# Side-chain substitutions in a minibinder against an ArsR/SmtB transcription factor

The target was an ArsR/SmtB family transcription factor from Phyllobacteriaceae, possibly one domain of the full protein. Its site was a largely helical surface of small and hydrophobic side chains, bordered by charged residues and short strands.

Target sequence: MIENDLFKALADPTRRTIFEKLAHGSMNASDLRQGMTISQPAMSQHLAVLRKARLVREERQGRFVNYQVDPEGLALIAGWLAKYRAYWPARIDALKDLLKDMDQ

Starting binder, 79 residues in three helices: MSEEEKRELREALRRKIEKAEELLREPRTPENRRRLRRIAENIARLLAIGLLGGAFESAEEVEEVARDLAEIWREVRRE

Folding the sequences together gives this model.
Amino acid sequence: MIENDLFKALADPTRRTIFEKLAHGSMNASDLRQGMTISQPAMSQHLAVLRKARLVREERQGRFVNYQVDPEGLALIAGWLAKYRAYWPARIDALKDLLKDMDQ
Amino acid sequence: MSEEEKRELREALRRKIEKAEELLREPRTPENRRRLRRIAENIARLLAIGLLGGAFESAEEVEEVARDLAEIWREVRRE
């Protein structure tokens, strides 16, 4: 079920890094790979797992695909995530800059 | 995340949810829907950051944000 997909998605440090990057803003797969030592096919597989777990969604922009945190999925599963207390070390640099970008 | 950063994130979430509630009370024009979509996306991102950084002290806090986000997103998708 979706809980198994969520556990699988979050068990992998690479997928946690991808999810963290997307929490800071939508990106295409090429931008996500910057700073990561993974192939394009591996990135595609990671994104598919995250999409199946409802953690990320695609947004098509012409011929290009951007990924972002999935608001519908997060609304559905966030309470579940909080109960399991799956904490991982995340670097939240420049929170103020992020909030400024969100406000326009 | 420092305690100050956690507080800033929670306050930002509160402000965005309040803004979304204002938008929900307005006519659902295409512009209104675009604003609701953008703010729902930002709420989801802050929720994700808060979960990753341990910014919430209880499941109740998270569930409340999740319920608000679900309501907002439902209106974005209504059509």
């Amino acid at each position: 079920m979706i809980e198994n997909d969520l556990f699988k998605a979050l068990a992998d440090p690479t997928r946690r890094t991808i999810f963290e990057k997307l929490a800071h803003g939508s990106m295409n797969a090429s931008d996500l790979r910057q700073g990561m030592t993974i192939s394009q096919p591996a990135m595609s597989q990671h994104l598919a797992v995250l999409r199946k777990a409802r953690l990320v969604r695609e947004e098509r922009q012409g011929r290009f695909v951007n990924y972002q945190v999935d608001p519908e999925g997060l609304a559905l599963i966030a309470g579940w995530l909080a109960k399991y207390r799956a904490y991982w070390p995340a670097r939240i640099d420049a929170l103020k800059d992020l909030l400024k970008d969100m406000d326009q | 995340m420092s305690e100050e950063e956690k507080r800033e994130l929670r306050e930002a979430l509160r402000r965005k949810i309040e803004k979304a509630e204002e938008l929900l009370r307005e006519p659902r024009t295409p512009e209104n829907r675009r604003r609701l979509r953008r703010i729902a996306e930002n709420i989801a991102r802050l929720l994700a950051i808060g979960l990753l950084g341990g910014a919430f002290e209880s499941a109740e806090e998270v569930e409340e944000v999740a319920r608000d986000l679900a309501e907002i997103w439902r209106e974005v998708r209504r059509e």

Binder helix 2 lay across target F19, A23, P71, L74 and A78, helix 3 followed the target helix from P71 to A82, and helix 1 met the target's C-terminal end. All structures and changes in binding described here were computed, not measured. Each variant was made from the incumbent, the best design up to that point, and substitutions always refer to the binder.

## L47->V/V62->I/R77->K

Binder L47, in helix 2, rested against target L74 and A78. In helix 3, V62 touched target A78 and A82, and R77 formed a salt bridge with target E72. By the model's reckoning, this variant was a far weaker binder than the incumbent, and the starting design stayed.

I62 and K77 kept their partners, but V47 only grazed its own, suggesting that valine was too short. The binder also shifted, gaining a salt bridge from its E41 to target R57 and losing contacts with target I92, L99 and M102.

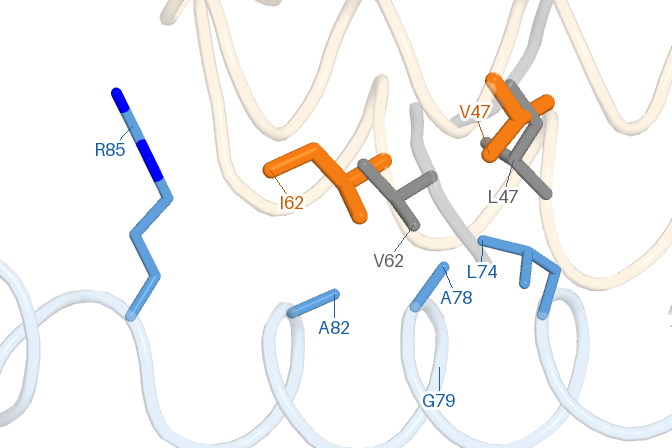
V62->I and L47->V near target L74, A78 and A82, with old side chains gray, new ones orange and target residues blue. These views use one predicted model apiece and draw its polar contacts as dashes; the text goes by what most predictions agree on, which may be fewer bonds.

## E41->M/A44->M/L47->R

In helix 2, E41 sat near the like charge of target E59, A44 touched target P71, and L47 covered target L74 and A78. Had these substitutions been adopted, the prediction ran, the target would have been held far more weakly.

The variant could not be placed reliably, so its contacts were unknown. A charge on a hydrophobic patch or crowding at position 44 could have been responsible.

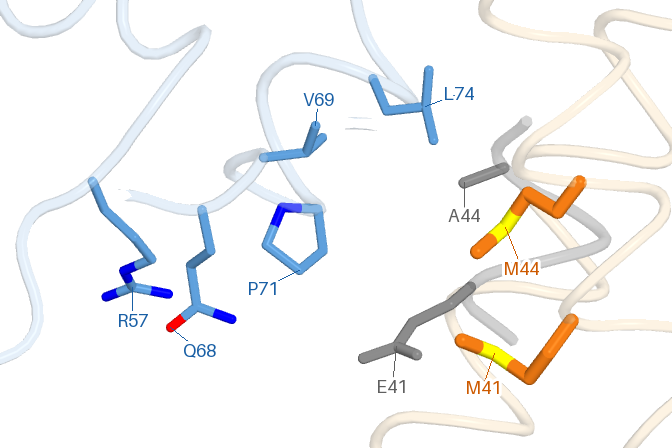
A44->M and E41->M beside target R57, Q68 and P71.

## R38->V/A66->Q

Binder R38, in helix 2, brushed target Q104, while A66 in helix 3 lay against target A75. The pair was expected to weaken binding greatly and was dropped.

No dependable arrangement emerged. Facing alanines let helices approach closely, so glutamine may not have fitted.

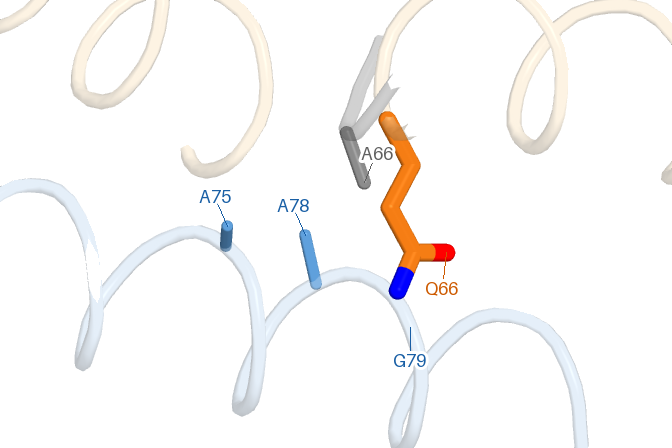
A66->Q opposite target A75, A78 and G79.

## A12->I/E63->D/L69->V

A12 in helix 1 touched target L99. In helix 3, E63 skimmed target G79, and L69 spanned target P71 and A75. The model rated this variant a much weaker binder than the incumbent.

Its placement was uncertain. Valine perhaps lacked leucine's reach, although added bulk at position 12 could also have mattered.

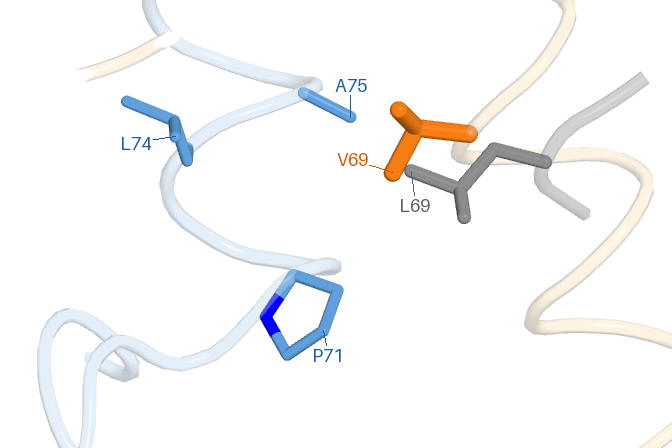
L69->V with target P71, L74 and A75.

## E41->Q/L52->K

Binder E41 lay near target E59, and L52, further along helix 2, nestled against target F19, E20 and W88. With these substitutions, the predicted hold on the target was far looser.

No trustworthy complex resulted. Lysine might have paired with target E20, but putting a charge against aromatic rings in place of leucine plausibly cost more.

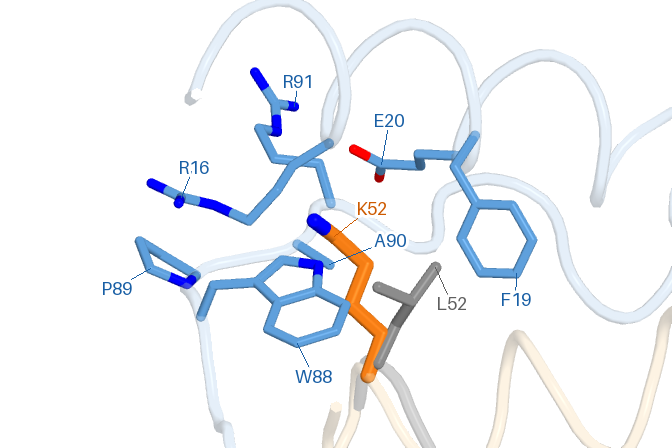
L52->K, overlaid on the incumbent's pose, near target F19, E20 and W88.

## R38->S/E41->L/N42->V

Along helix 2, R38 grazed target Q104, E41 neighboured target E59, and N42 touched target M102 and hydrogen-bonded to its backbone. These substitutions were expected to weaken binding severely.

The docking was unresolved. Valine's side chain cannot make asparagine's hydrogen bond, but that loss could not be separated from the other two changes.

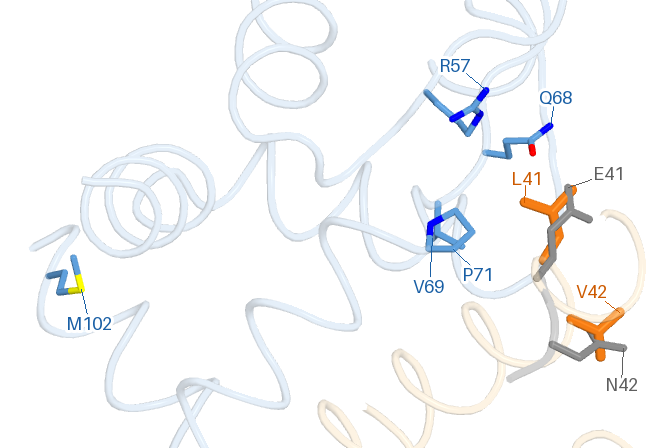
E41->L and N42->V with target R57, Q68 and M102.

## A12->Y/R45->L/L47->W

Binder A12 touched target L99, and L47 met target L74 and A78. R45, in helix 2, lay along target A23, V69 and M102 and hydrogen-bonded to the target backbone at A23 and H24. The variant was computed to bind far more weakly than the incumbent.

It had no convincing placement. Leucine could not supply arginine's hydrogen bonds, and two large aromatics may have overfilled the interface.

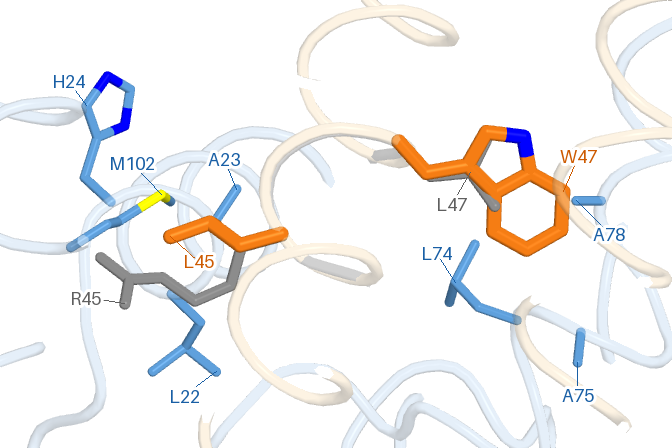
R45->L and L47->W, superimposed on the incumbent's pose, near target A23, H24, L74 and A78.

## E41->L/A59->D

Binder E41 was close to target E59, whereas A59 in helix 3 had no consistent partner. Adopting the pair would, in the model, have left the target much less tightly held.

There were no reliable contacts to explain this. Removing an apparent repulsion was evidently not enough, at least with an aspartate added to an already acidic helix.

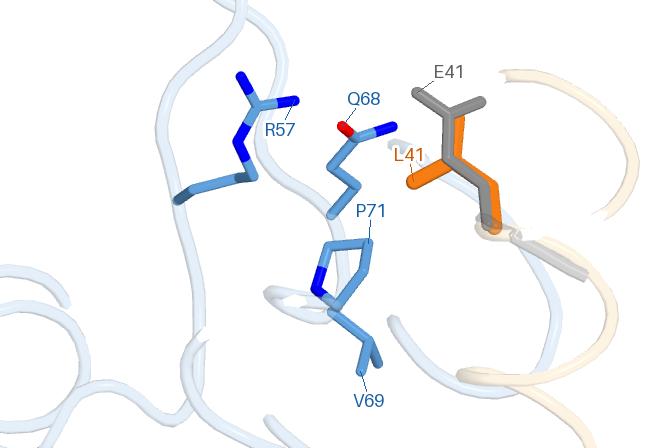
E41->L, laid onto the incumbent's pose, beside target R57, Q68 and P71.

## K16->H/L52->Y/A70->E

K16 in helix 1 touched target M102 and formed a salt bridge with target D103. Binder L52 met target F19, E20 and W88, and A70 in helix 3 brushed target A75. The combination was expected to weaken binding greatly.

The bound geometry remained uncertain. Tyrosine may have been too bulky, and histidine, shorter and mostly neutral, was unlikely to preserve the salt bridge.

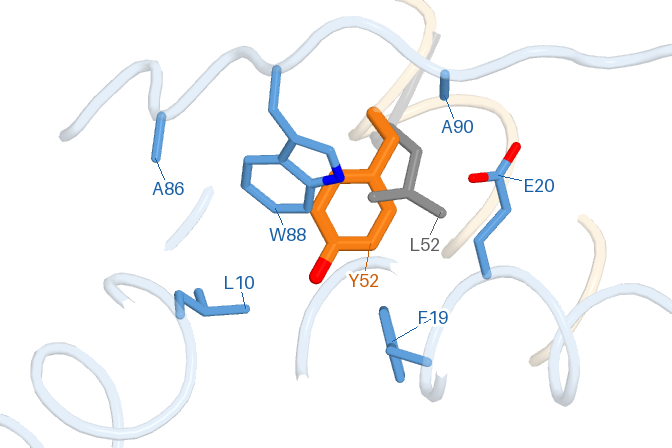
L52->Y, placed on the incumbent's pose, among target F19, E20 and W88.

## M1->L/A48->V

The binder's N-terminal M1 touched target I92, and A48 in helix 2 sat against target F19 and V69. By the model's estimate, this variant bound far less well than the incumbent.

No pose could be trusted. Valine's branched side chain may have wedged helix 2 off the surface, though its effect was not isolated.

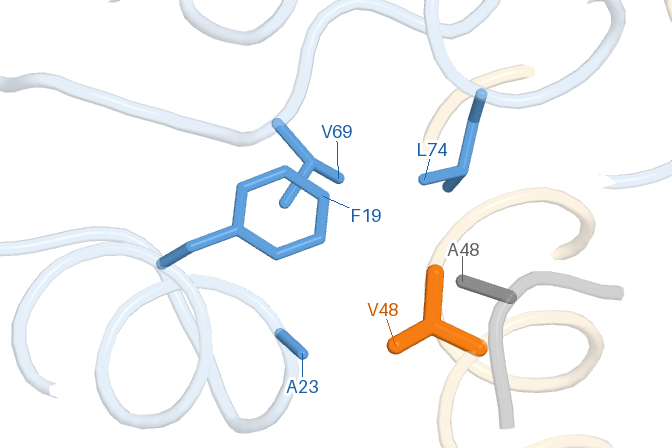
A48->V facing target F19, A23, V69 and L74.

## K16->Q/E41->Q

Glutamine replaced both binder K16, which engaged target M102 and D103, and binder E41, near target E59. With the pair adopted, the target was predicted to be held more weakly, so the incumbent stayed.

Binder Q41 hydrogen-bonded to target Q68, but Q16 found no lasting partner, and binder L46 lost touch with target L99. The new bond apparently did not repay the lost salt bridge and packing.

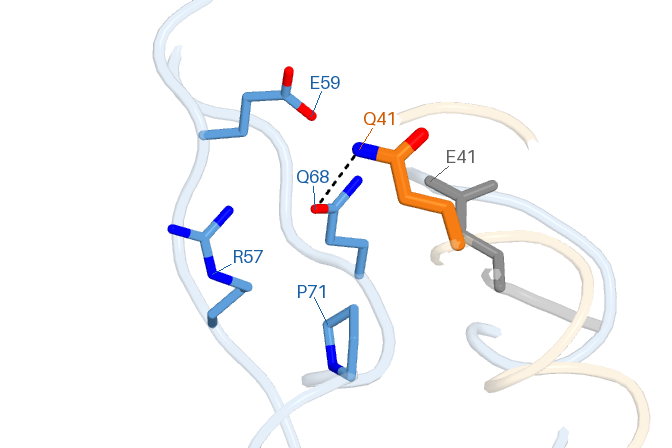
E41->Q with target R57, E59 and Q68.

## E41->S/E63->M

Binder E41 neighboured target E59, and E63 made glancing contact with target G79. Replacing both was expected to weaken binding sharply.

Without a reliable complex, the cause stayed unclear. Target R57 also lay near binder position 41, so glutamate may have suited that spot better than the like charge implied.

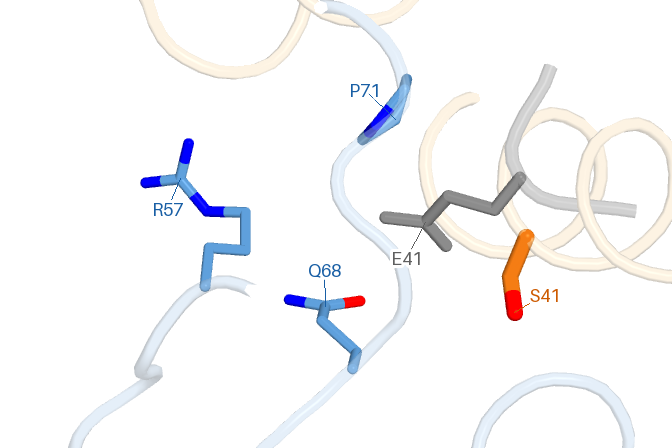
E41->S near target R57, Q68 and P71.

## L9->M/A40->H

L9 in helix 1 only just reached target L95, as A40 in helix 2 did target P71. The model made this variant a far weaker binder than the incumbent, still the starting design.

Its position on the target was unsettled. Such marginal contacts explained little, although histidine may have needed more room than alanine left.

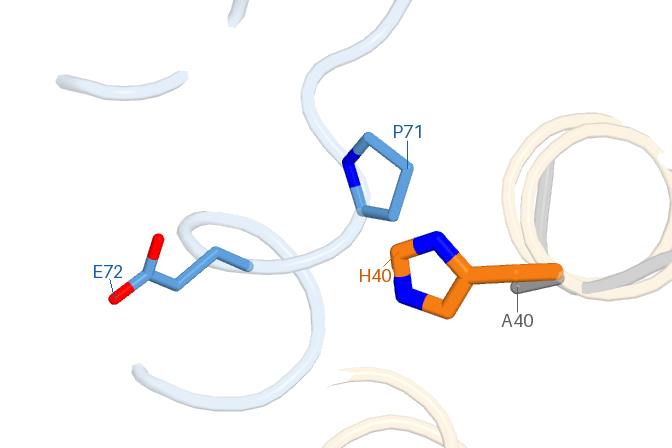
A40->H, overlaid on the incumbent's pose, beside target P71 and E72.

## L9->I/I49->R

Binder L9 grazed target L95, and I49 in helix 2 lay against target A23 and I92. With these substitutions, the target was predicted to be held more tightly, and the variant became the incumbent.

I9 made no persistent contact, while R49 lay against target A23 and H24. The binder shifted: its E41 gained a salt bridge with target R57 and contact with target Q68, and its R45 reached target G25. Arginine's long stem and polar tip plausibly suited this partly polar edge, though neither substitution was tested alone.

Binder M1, A12 and K16 lost their contacts with target I92, L99 and M102. The first variant had lost these too, and gained the same salt bridge, so those changes alone explained neither outcome.

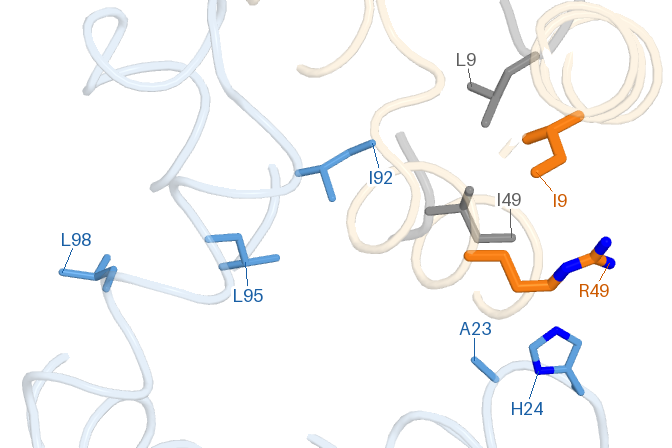
I49->R and L9->I with target A23, H24, I92 and L95.

## A44->P/A66->L/L69->F

In the new incumbent, binder A44 touched target P71, A66 met target A75 and A78, and L69 covered target P71 and A75. These substitutions were expected to weaken binding greatly and were not kept.

No credible pose was found. Proline probably distorted the middle of helix 2, and the two larger side chains may have pushed helix 3 away.

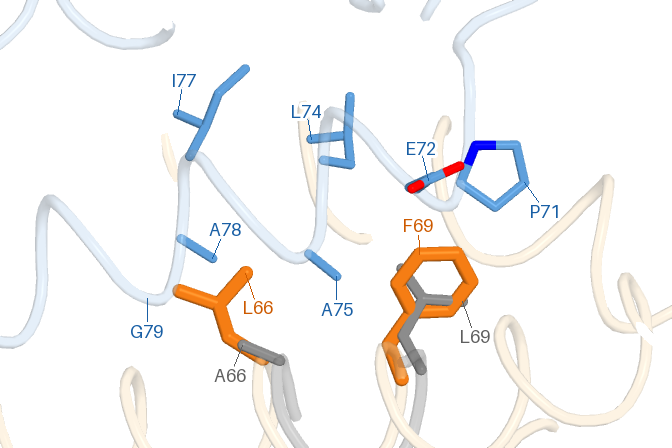
L69->F and A66->L, superimposed on the incumbent's pose, against target P71, A75 and A78.

## A59->P/V62->I/R77->K

Since the shift, binder A59 had touched target A82 and W88, and V62 target A78 and W88. Binder R77 still paired with target E72. By the model's reckoning, this variant was a stronger binder than the incumbent, which it replaced.

P59 contacted target A82, R85 and A86, and I62 contacted target A78, A82 and R85. K77 kept the salt bridge, while binder E41 lost a hydrogen bond to target Q68. Proline is well tolerated in a helix's first turn, where position 59 sat, and together with isoleucine it probably extended the packing along the target helix.

V62->I and R77->K had also appeared in the first variant. That cast suspicion on L47->V there, although the backgrounds differed.

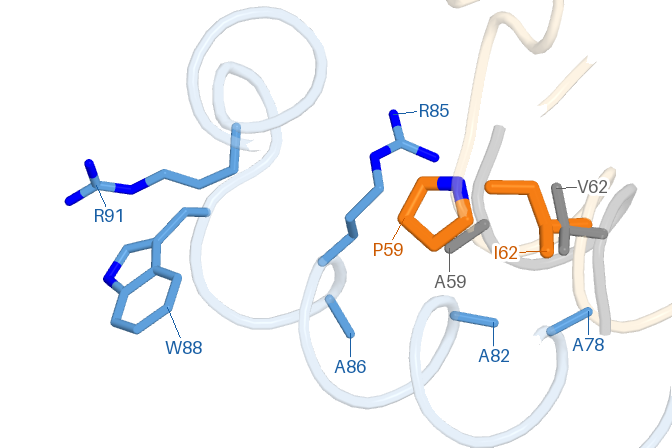
A59->P and V62->I along target A78, A82, R85 and A86.

## E21->R/G54->E

Neither E21 in helix 1 nor G54, in the loop after helix 2, had a regular partner on the target. Had the pair been adopted, the modelled hold would have been far weaker, so the incumbent stood.

The variant could not be docked with confidence, and the old contacts offered no explanation. The loop may have needed a backbone conformation that only glycine adopts easily.

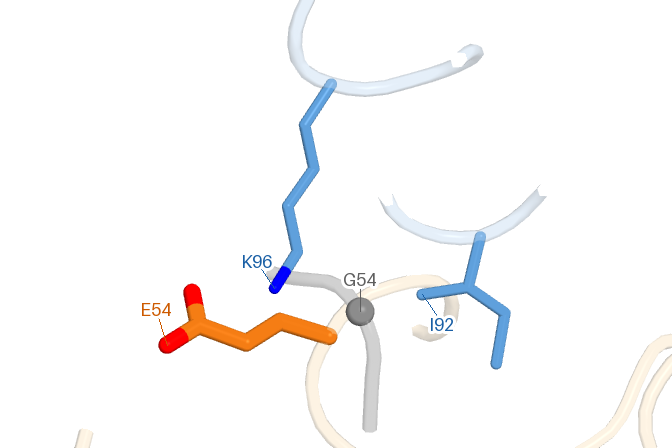
G54->E, laid onto the incumbent's pose, near target I92 and K96.

## The final design: L9->I/I49->R/A59->P/V62->I/R77->K

The best design overall was: MSEEEKREIREALRRKIEKAEELLREPRTPENRRRLRRIAENIARLLARGLLGGAFESPEEIEEVARDLAEIWREVKRE

It was predicted to bind far better than the starting design, through a confidently modelled interface on helices 2 and 3.

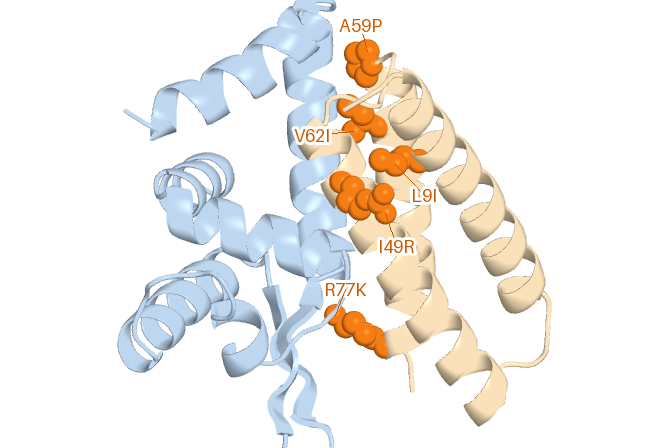
The final complex, with the target pale blue, the binder pale orange and side chains that differ from the start as orange spheres.

## What the predictions favored for this target

Because substitutions always came in groups, preferences at single positions remained inferences. On binder helix 2, the predictions favored a close hydrophobic fit: leucines at 47 and 51 over target L74, A78 and L81, leucine at 52 by target F19, and alanines at 44 and 48 against target P71 and F19.

On helix 3, they favored proline at 59, isoleucine at 62, alanine at 66 and leucine at 69, tracking the target helix from A86 back to P71. Binder W73, which like L51 was never varied, covered target R57, P71 and E72.

Charges were favored at the rim: binder E41 opposite target R57, arginines at 45 and 49 beside target A23 to G25, and a basic residue at 77 for target E72. Helix 1's contacts appeared dispensable in the shifted pose.

The predictions argued against enlarging the closely packed alanines, and against shortening, charging or adding rings to the interface leucines. They also disfavored variants that put proline mid-helix, replaced the loop glycine at 54, or removed binder E41, despite its like-charged neighbour.